Interviewer: The target is a methyl-accepting chemotaxis protein from Campylobacter, or possibly one domain of it.

Target sequence: MAEQTSLLSLNTSIEAARAGKLGRGFAVVADEVRKLSENTQMGLGEMEGAIKLVIQTIQSIAKSSNSSTQEMNFIRDKSNEFSKIISNLINSGKEISDKLEQRSNVSEDFEKNVNKLKCYEDVLAKLNQY

Starting minibinder: MLEKLLELIEEQDEAVDKIDELNEEIIELIEETAQALEDKDVEKADELMELLEEHNEAMMENADIVEELQEEIGEVKGEMIEEMAEEIEGHH

Predicted structure:
């Protein structure tokens, strides 16, 4: 009776091992998602660097003594508009960074749970041998 | 349920890829806008700033899609973990 039930247990262990393979597939996907998030974080950092250089350029333009008063006023107005757009881009970058970091944390929790189930699967497989 | 999860992850990856593309274009547009202002080409600077706003809006729309899909993905993952745990316990 117990030995015949162990063949049914073996089939269930095979189903659990298949879930382990799926968990490894998700680990690969989660790693790829994390890598994409790192690329976006680097890109947002490059934008911040570009913004700092642009701010210096705008300040230099505003201080130019070679421009006419009308041209200088128009350029100053456009530079102020640009600066506002840049502030919005900085805020967007921070919001995106937070959302992408949240995505990474959820993937990490899933991998931990799958790894716990793999450990339980390994224990069951060893018990079925003896 | 795994097929659903993989579909959601793929859709989220597409939104992240779009964010990356838009960010690269935004960096270029920032540099071009700065150059246009340095050249005192106000008309070109206006055009580039309008593109910057459109790109930022599109980038944020995709960021919202990532967040919405992340919630759905979390729900499907939770259901999968519960089913896997129940199948292991139910076998005992």
């Amino acid at each position: 009776m117990a030995e015949q039930t162990s063949l049914l247990s073996l089939n269930t262990s095979i189903e659990a091992a298949r879930a382990g393979k799926l968990g490894r597939g998700f680990a690969v996907v989660a790693d790829e998602v994390r890598k994409l998030s790192e690329n976006t974080q680097m890109g947002l950092g490059e934008m911040e660097g570009a913004i700092k250089l642009v701010i210096q350029t705008i300040q230099s333009i505003a201080k130019s003594s070679n421009s006419s008063t009308q041209e200088m006023n128009f350029i100053r107005d456009k530079s102020n508009e640009f600066s506002k757009i840049i502030s919005n881009l900085i805020n967007s970058g921070k919001e995106i960074s937070d959302k992408l970091e949240q995505r990474s944390n959820v993937s990490e929790d899933f991998e931990k749970n799958v790894n716990k189930l793999k450990c339980y699967e390994d224990v069951l497989a060893k018990l079925n041998q003896y | 349920m795994l097929e659903k999860l993989l579909e959601l992850i793929e859709e989220q990856d597409e939104a992240v890829d779009k964010i990356d593309e838009l960010n690269e274009e935004i960096i270029e547009l920032i540099e071009e806008t700065a150059q246009a202002l340095e050249d005192k080409d106000v008309e070109k600077a206006d055009e580039l700033m309008e593109l910057l706003e459109e790109h930022n809006e599109a980038m944020m729309e995709n960021a919202d899609i990532v967040e919405e899909l992340q919630e759905e993905i979390g729900e499907v993952k939770g259901e999968m973990i519960e089913e896997m745990a129940e199948e292991i316990e139910g076998h005992h």

Designer: All structures and changes in binding here come from a model's predictions for each variant, not from measurements.

Interviewer: What happens with E31F and G74K in the binder?

Designer: The mutant is a far better predicted binder and becomes the incumbent. On the first helix, E31 only grazes target A50, whereas F31 rests against target V54. On the second, G74 has no steady partner, but K74 reaches target V106. Both probably cover exposed hydrophobic surface, the lysine with its hydrocarbon stem, though their shares can't be separated.

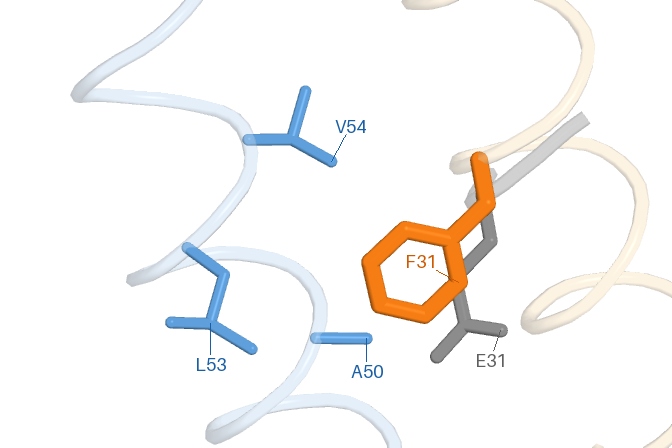
E31F near target A50, L53 and V54, with the old side chain gray, the new one orange and the target blue. These views use one predicted model apiece and draw its polar contacts as dashes; the text follows the consensus of the predictions, so the two can differ.

Interviewer: What about I30L with E89F?

Designer: By the model, it is about as likely to bind, so the incumbent stays. Position 30 keeps target L89 but trades V54 and I86 for F82. F89 newly meets target Y120 and L124, while binder I88 loses Y120. The gains and losses may cancel.

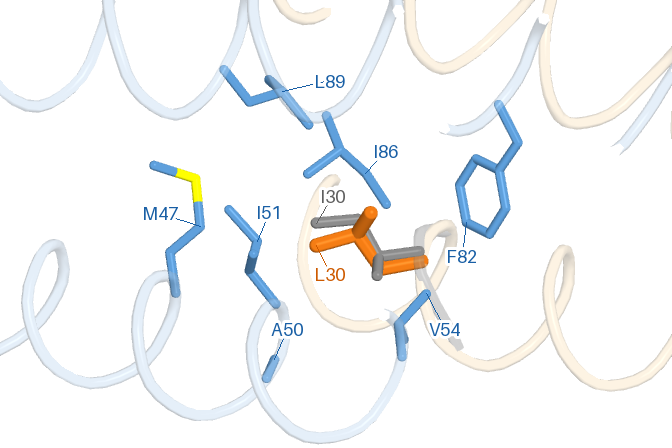
I30L among target residues including V54, F82, I86 and L89.

Interviewer: And L37A with M84L?

Designer: That is a much poorer predicted binder. In the incumbent, L37 lies against target K78 and F82, and M84 against target L22 and L117. The model can't place the mutant reliably, so its contacts are unknown. Alanine may leave a hollow, or branched leucine may fit worse than flexible methionine.

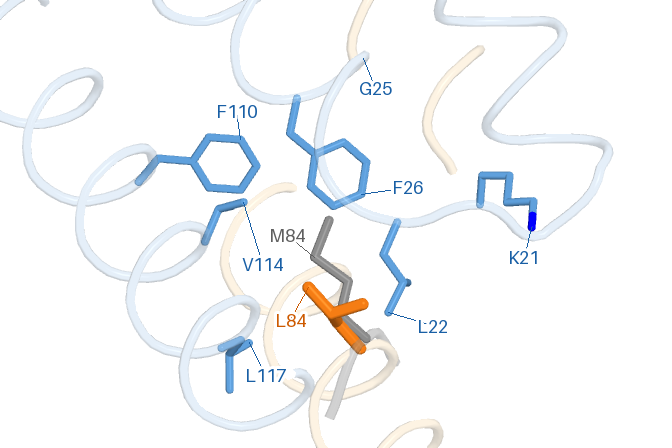
M84L near target L22, F26, V114 and L117.

Interviewer: How do L37W and M60Q fare?

Designer: The model makes this mutant far less likely to bind. W37 keeps target K78 but loses F82. Q60 hydrogen-bonds to target S92 and E95, yet gives up methionine's contact with I96. The new polar bonds may not repay the lost hydrophobic packing.

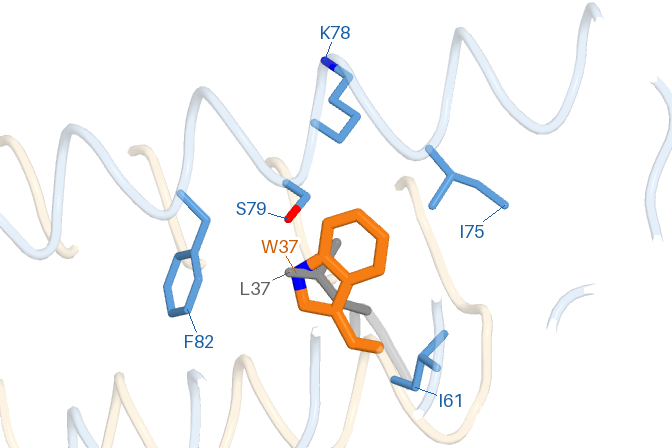
L37W beside target I61, K78 and F82.

Interviewer: What comes of L52H and E83D?

Designer: A far poorer predicted binder, with no dependable placement on the target. L52 normally sits against target F82 and I85, a greasy patch that probably suits histidine badly. Shortening E83 could also break its salt bridge to target K21.

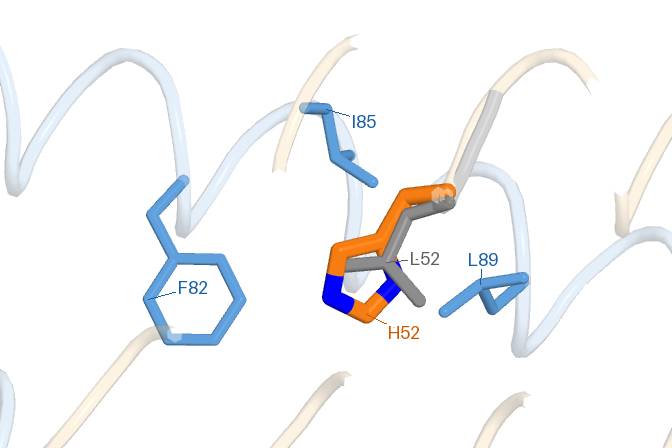
L52H, laid onto the earlier design's pose, near target F82, I85 and L89.

Interviewer: Suppose the mutations are I30E and E87D.

Designer: Binding is less likely, by the model. E30 still touches target I86 and L89 but loses V54, and burying a charge among hydrophobic residues is usually costly. The shorter D87 also drops the contact with target K21.

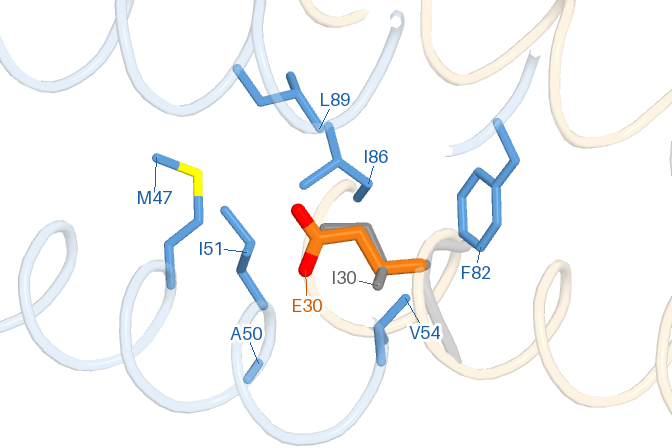
I30E amid target V54, F82, I86 and L89.

Interviewer: What do V16M and E83N do?

Designer: They give a poorer predicted binder. M16 settles against target T40 and L100, which valine only brushes, but N83 loses the packing and salt bridge with target K21. Binder I19 and Q70 also lose target I96 and V106, so the cost may be spread out.

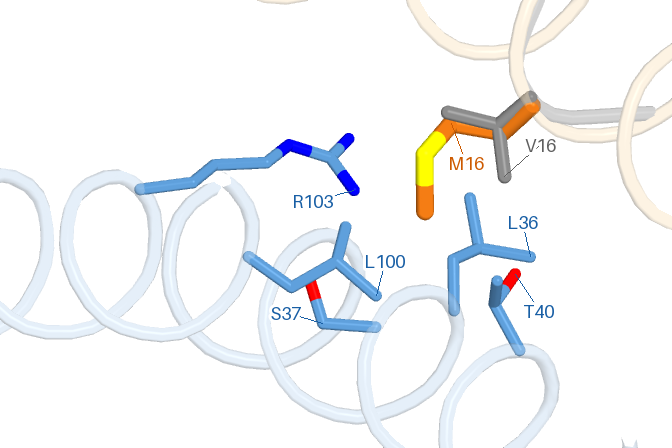
V16M near target T40, L100 and R103.

Interviewer: And D20E together with E53M?

Designer: This mutant is less likely to bind, by the model. D20 has no steady partner in the incumbent, while E20 touches target N39 and hydrogen-bonds to T40. Position 53 meets target I85 either way. These contacts don't explain the decline.

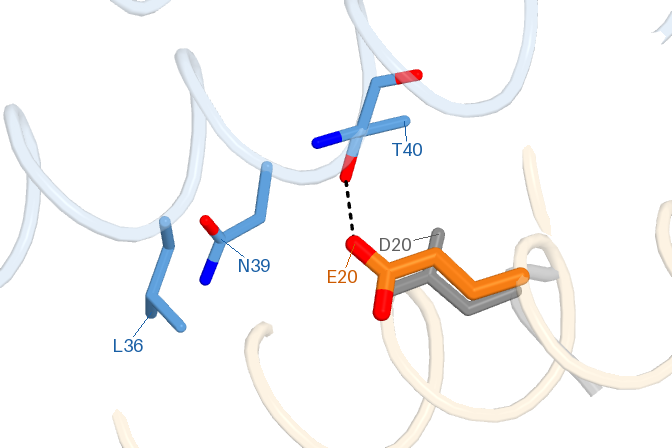
D20E beside target L36, N39 and T40.

Interviewer: Where do L37Y and K77G lead?

Designer: To a much poorer predicted binder, whose position is too uncertain to read contacts from. Tyrosine may be too bulky for leucine's place by target K78 and F82. Glycine removes the side chain that salt-bridges to target E32 and leans on F110, and it tends to destabilize helices.

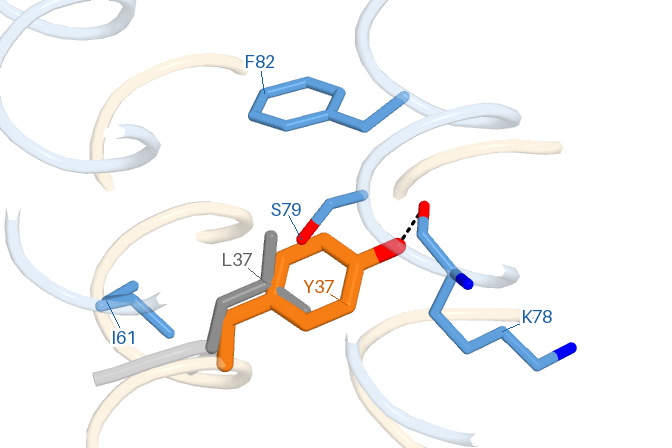
L37Y near target I61, K78 and F82.

Interviewer: How about L52E with Q70Y?

Designer: The model finds it far less likely to bind and settles on no clear arrangement. Glutamate replaces the leucine facing target F82 and I85, echoing the histidine result. But tyrosine could also disturb the spot by target R103 and V106, where Q70 sits.

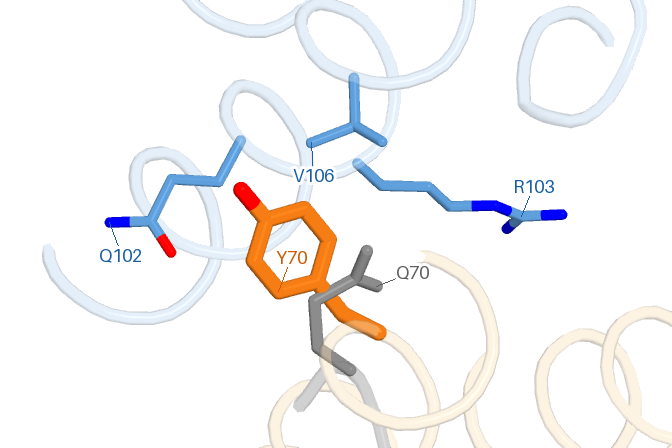
Q70Y beside target Q102, R103 and V106.

Interviewer: What about D17E, V42E and K77Q?

Designer: This is a better predicted binder, and all three carry forward in the new incumbent. Position 17 has no steady contact before or after. E42 keeps target F74 but loses K78, and Q77 keeps target F110 but loses the salt bridge to E32. Those changes don't explain the gain. It may come from improved seating nearby, as binder L6 now meets target I14 and binder V16 meets target T40 and L100.

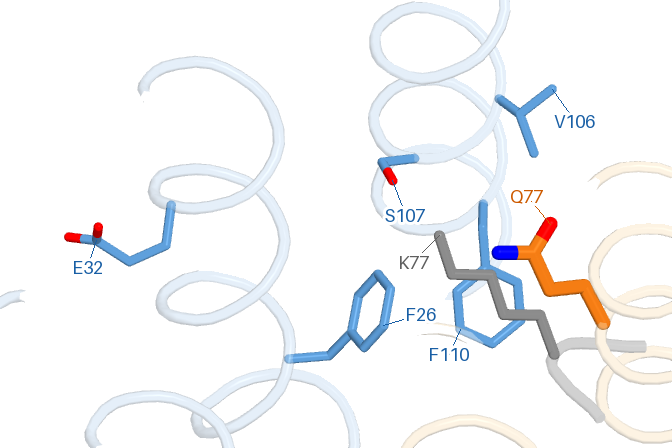
K77Q near target E32, V106 and F110.

Interviewer: And I9A with D46W?

Designer: It is far less likely to bind, by the model. I9 contacts target L10 and F26, which alanine no longer reaches. W46 forfeits the salt bridge to target K78 and only skims that residue. Losing the repulsion from target E81 apparently doesn't compensate.

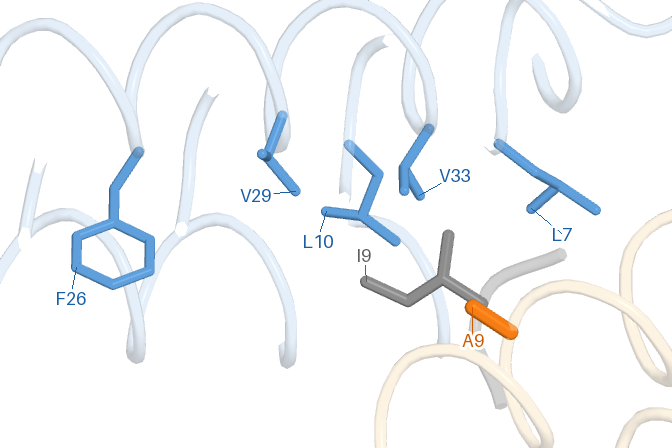
I9A near target L10, F26 and V29.

Interviewer: What happens when I30L is paired with M49L?

Designer: The pair makes a better predicted binder, which takes over as incumbent. L30 keeps target I51 and V54 and exchanges A50 and L89 for F82. L49 retains methionine's partners, target K78, E81, F82 and I85, and binder A34 gains target T57. The leucines may fit more snugly around F82, but I30L brings no net gain in its earlier pairing, so it can't be credited alone.

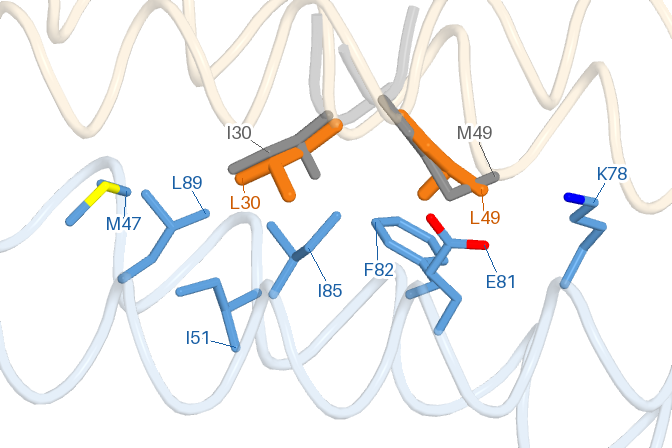
I30L and M49L with target residues including I51, K78, F82 and I85.

Interviewer: How do E38D and E67Q compare?

Designer: The mutant is an about equally good predicted binder, and the incumbent stands. D38 loses the hydrogen bond to target T57. Q67 still touches target K99 but without a salt bridge. These bonds may be dispensable, or offset by new contacts from binder L6 and E10 to target residues around I14 and A17.

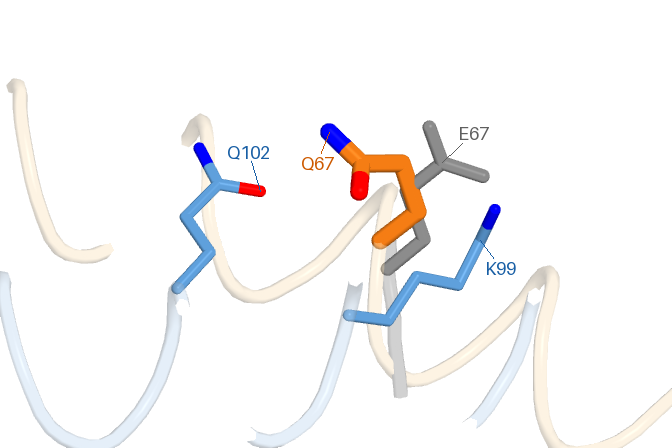
E67Q beside target K99 and Q102.

Interviewer: What if F31E and Q77K restore those starting residues?

Designer: The result is a poorer predicted binder. F31 covers target A50, L53 and V54, whereas glutamate just grazes L53. K77 keeps target F110 and adds a hydrogen bond to S107. This fits a useful role for the aromatic ring, though binder I9 and V16 lose contacts too.

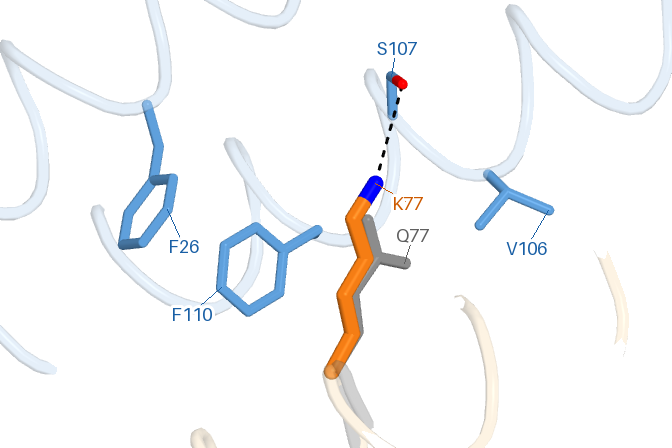
Q77K near target V106, S107 and F110.

Interviewer: And I9M, E10I and E53Q?

Designer: By the model, they make binding less likely. M9 keeps target V29 but loses F26, while I10 gains target I14. Q53 avoids the like charge of target E81 but largely slips off I85. The lost packing may outweigh both benefits.

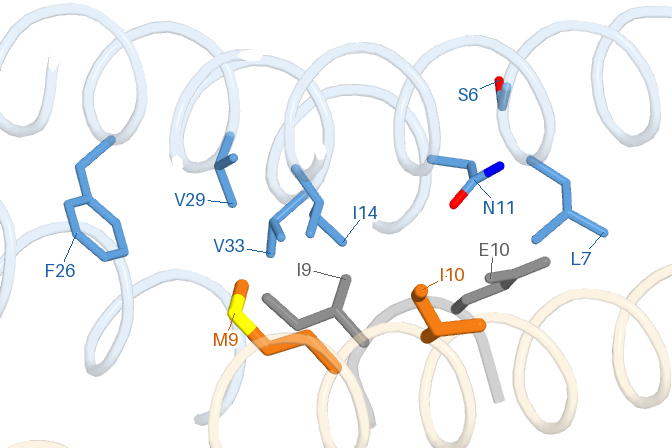
I9M and E10I near target I14, F26 and V29.

Interviewer: What do I27Q, L30V and Q70M give?

Designer: A poorer predicted binder. Q27 keeps target M47 and swaps its E46 contact for a hydrogen bond to the G43 backbone. The smaller V30 loses target F82, and M70 adds target Q102 to R103 and V106. Less hydrophobic bulk at 27 and 30 is a plausible cause.

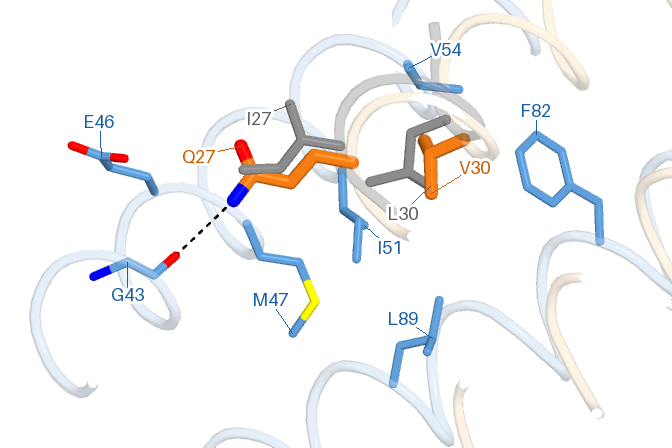
L30V and I27Q with target residues including G43, M47, V54 and F82.

Interviewer: What about L30F, E67Y and K74V?

Designer: That mutant is much less likely to bind, by the model. F30 gains target M47, I86 and L89 but loses V54. Y67 stays on target K99 without the salt bridge, and V74 stays on target V106. Binder E38 and L52 lose target T57 and I85, so the ring may be wedging the helices apart.

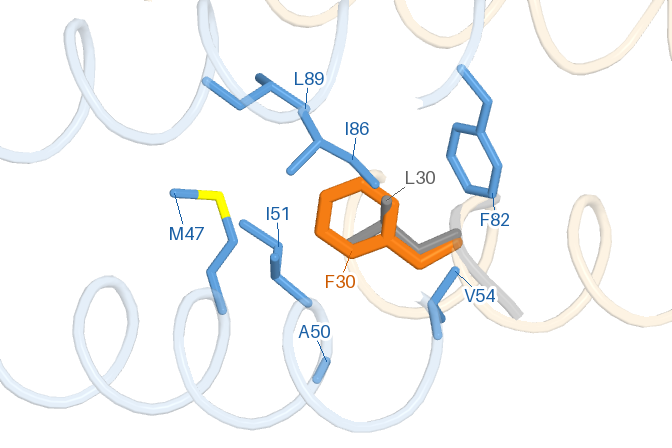
L30F among target M47, I51, V54, F82, I86 and L89.

Interviewer: And E3K, L5A and A63V?

Designer: They yield a poorer predicted binder. Position 3 has no steady contact either way, and V63 adds target K99 to I96. L5 rests on target F26 and F110, while alanine scarcely reaches F26. Binder I9 loses F26 too, suggesting that this end loosens.

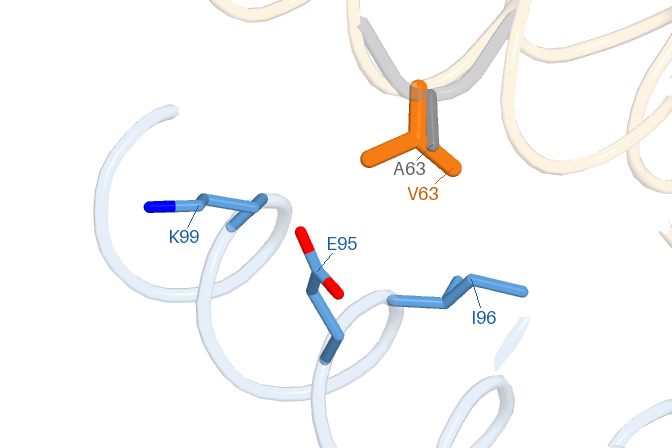
A63V beside target E95, I96 and K99.

Interviewer: Which design comes out best overall?

Designer: The one carrying D17E, I30L, E31F, V42E, M49L, G74K and K77Q. It is a far better predicted binder than the start, with a confidently modelled interface.

Its sequence is: MLEKLLELIEEQDEAVEKIDELNEEIIELLFETAQALEDKDEEKADELLELLEEHNEAMMENADIVEELQEEIKEVQGEMIEEMAEEIEGHH

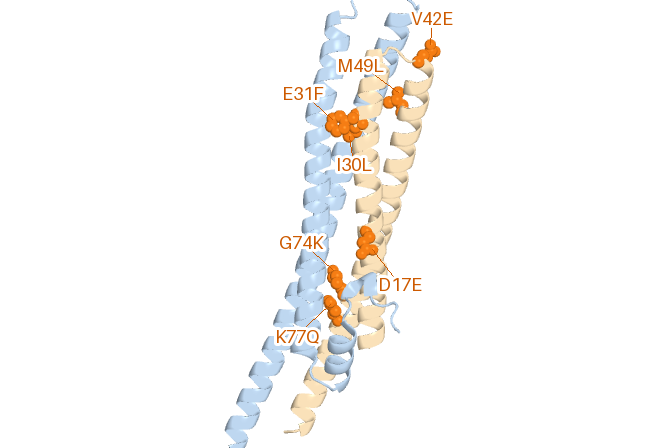
The final complex, with the target pale blue, the binder pale orange and side chains changed from the start as orange spheres.

Interviewer: What does this target want from a binder?

Designer: The predictions favor a long hydrophobic face across both binder helices, although mutations always come in groups, so each position's role is inferred. Leucines at binder positions 30, 37, 49 and 52 surround target F82, and F31 covers target A50, L53 and V54. At the other end, binder L5 and I9 pack against target F26, while M84 meets target L22 and L117. In between, binder M60 reaches target I96 and the stem of K74 meets target V106. Polar support comes from binder D46 pairing with target K78, and Q12 and D13 with target R103.

The predictions disfavor polar or charged residues at 30 and 52, aromatic rings at 30 and 37, and alanine at 5, 9 and 37. Extra hydrogen bonds or contacts don't ensure a better predicted binder. What the model seems to reward is hydrophobic side chains of the right size, with the neighboring packing left intact.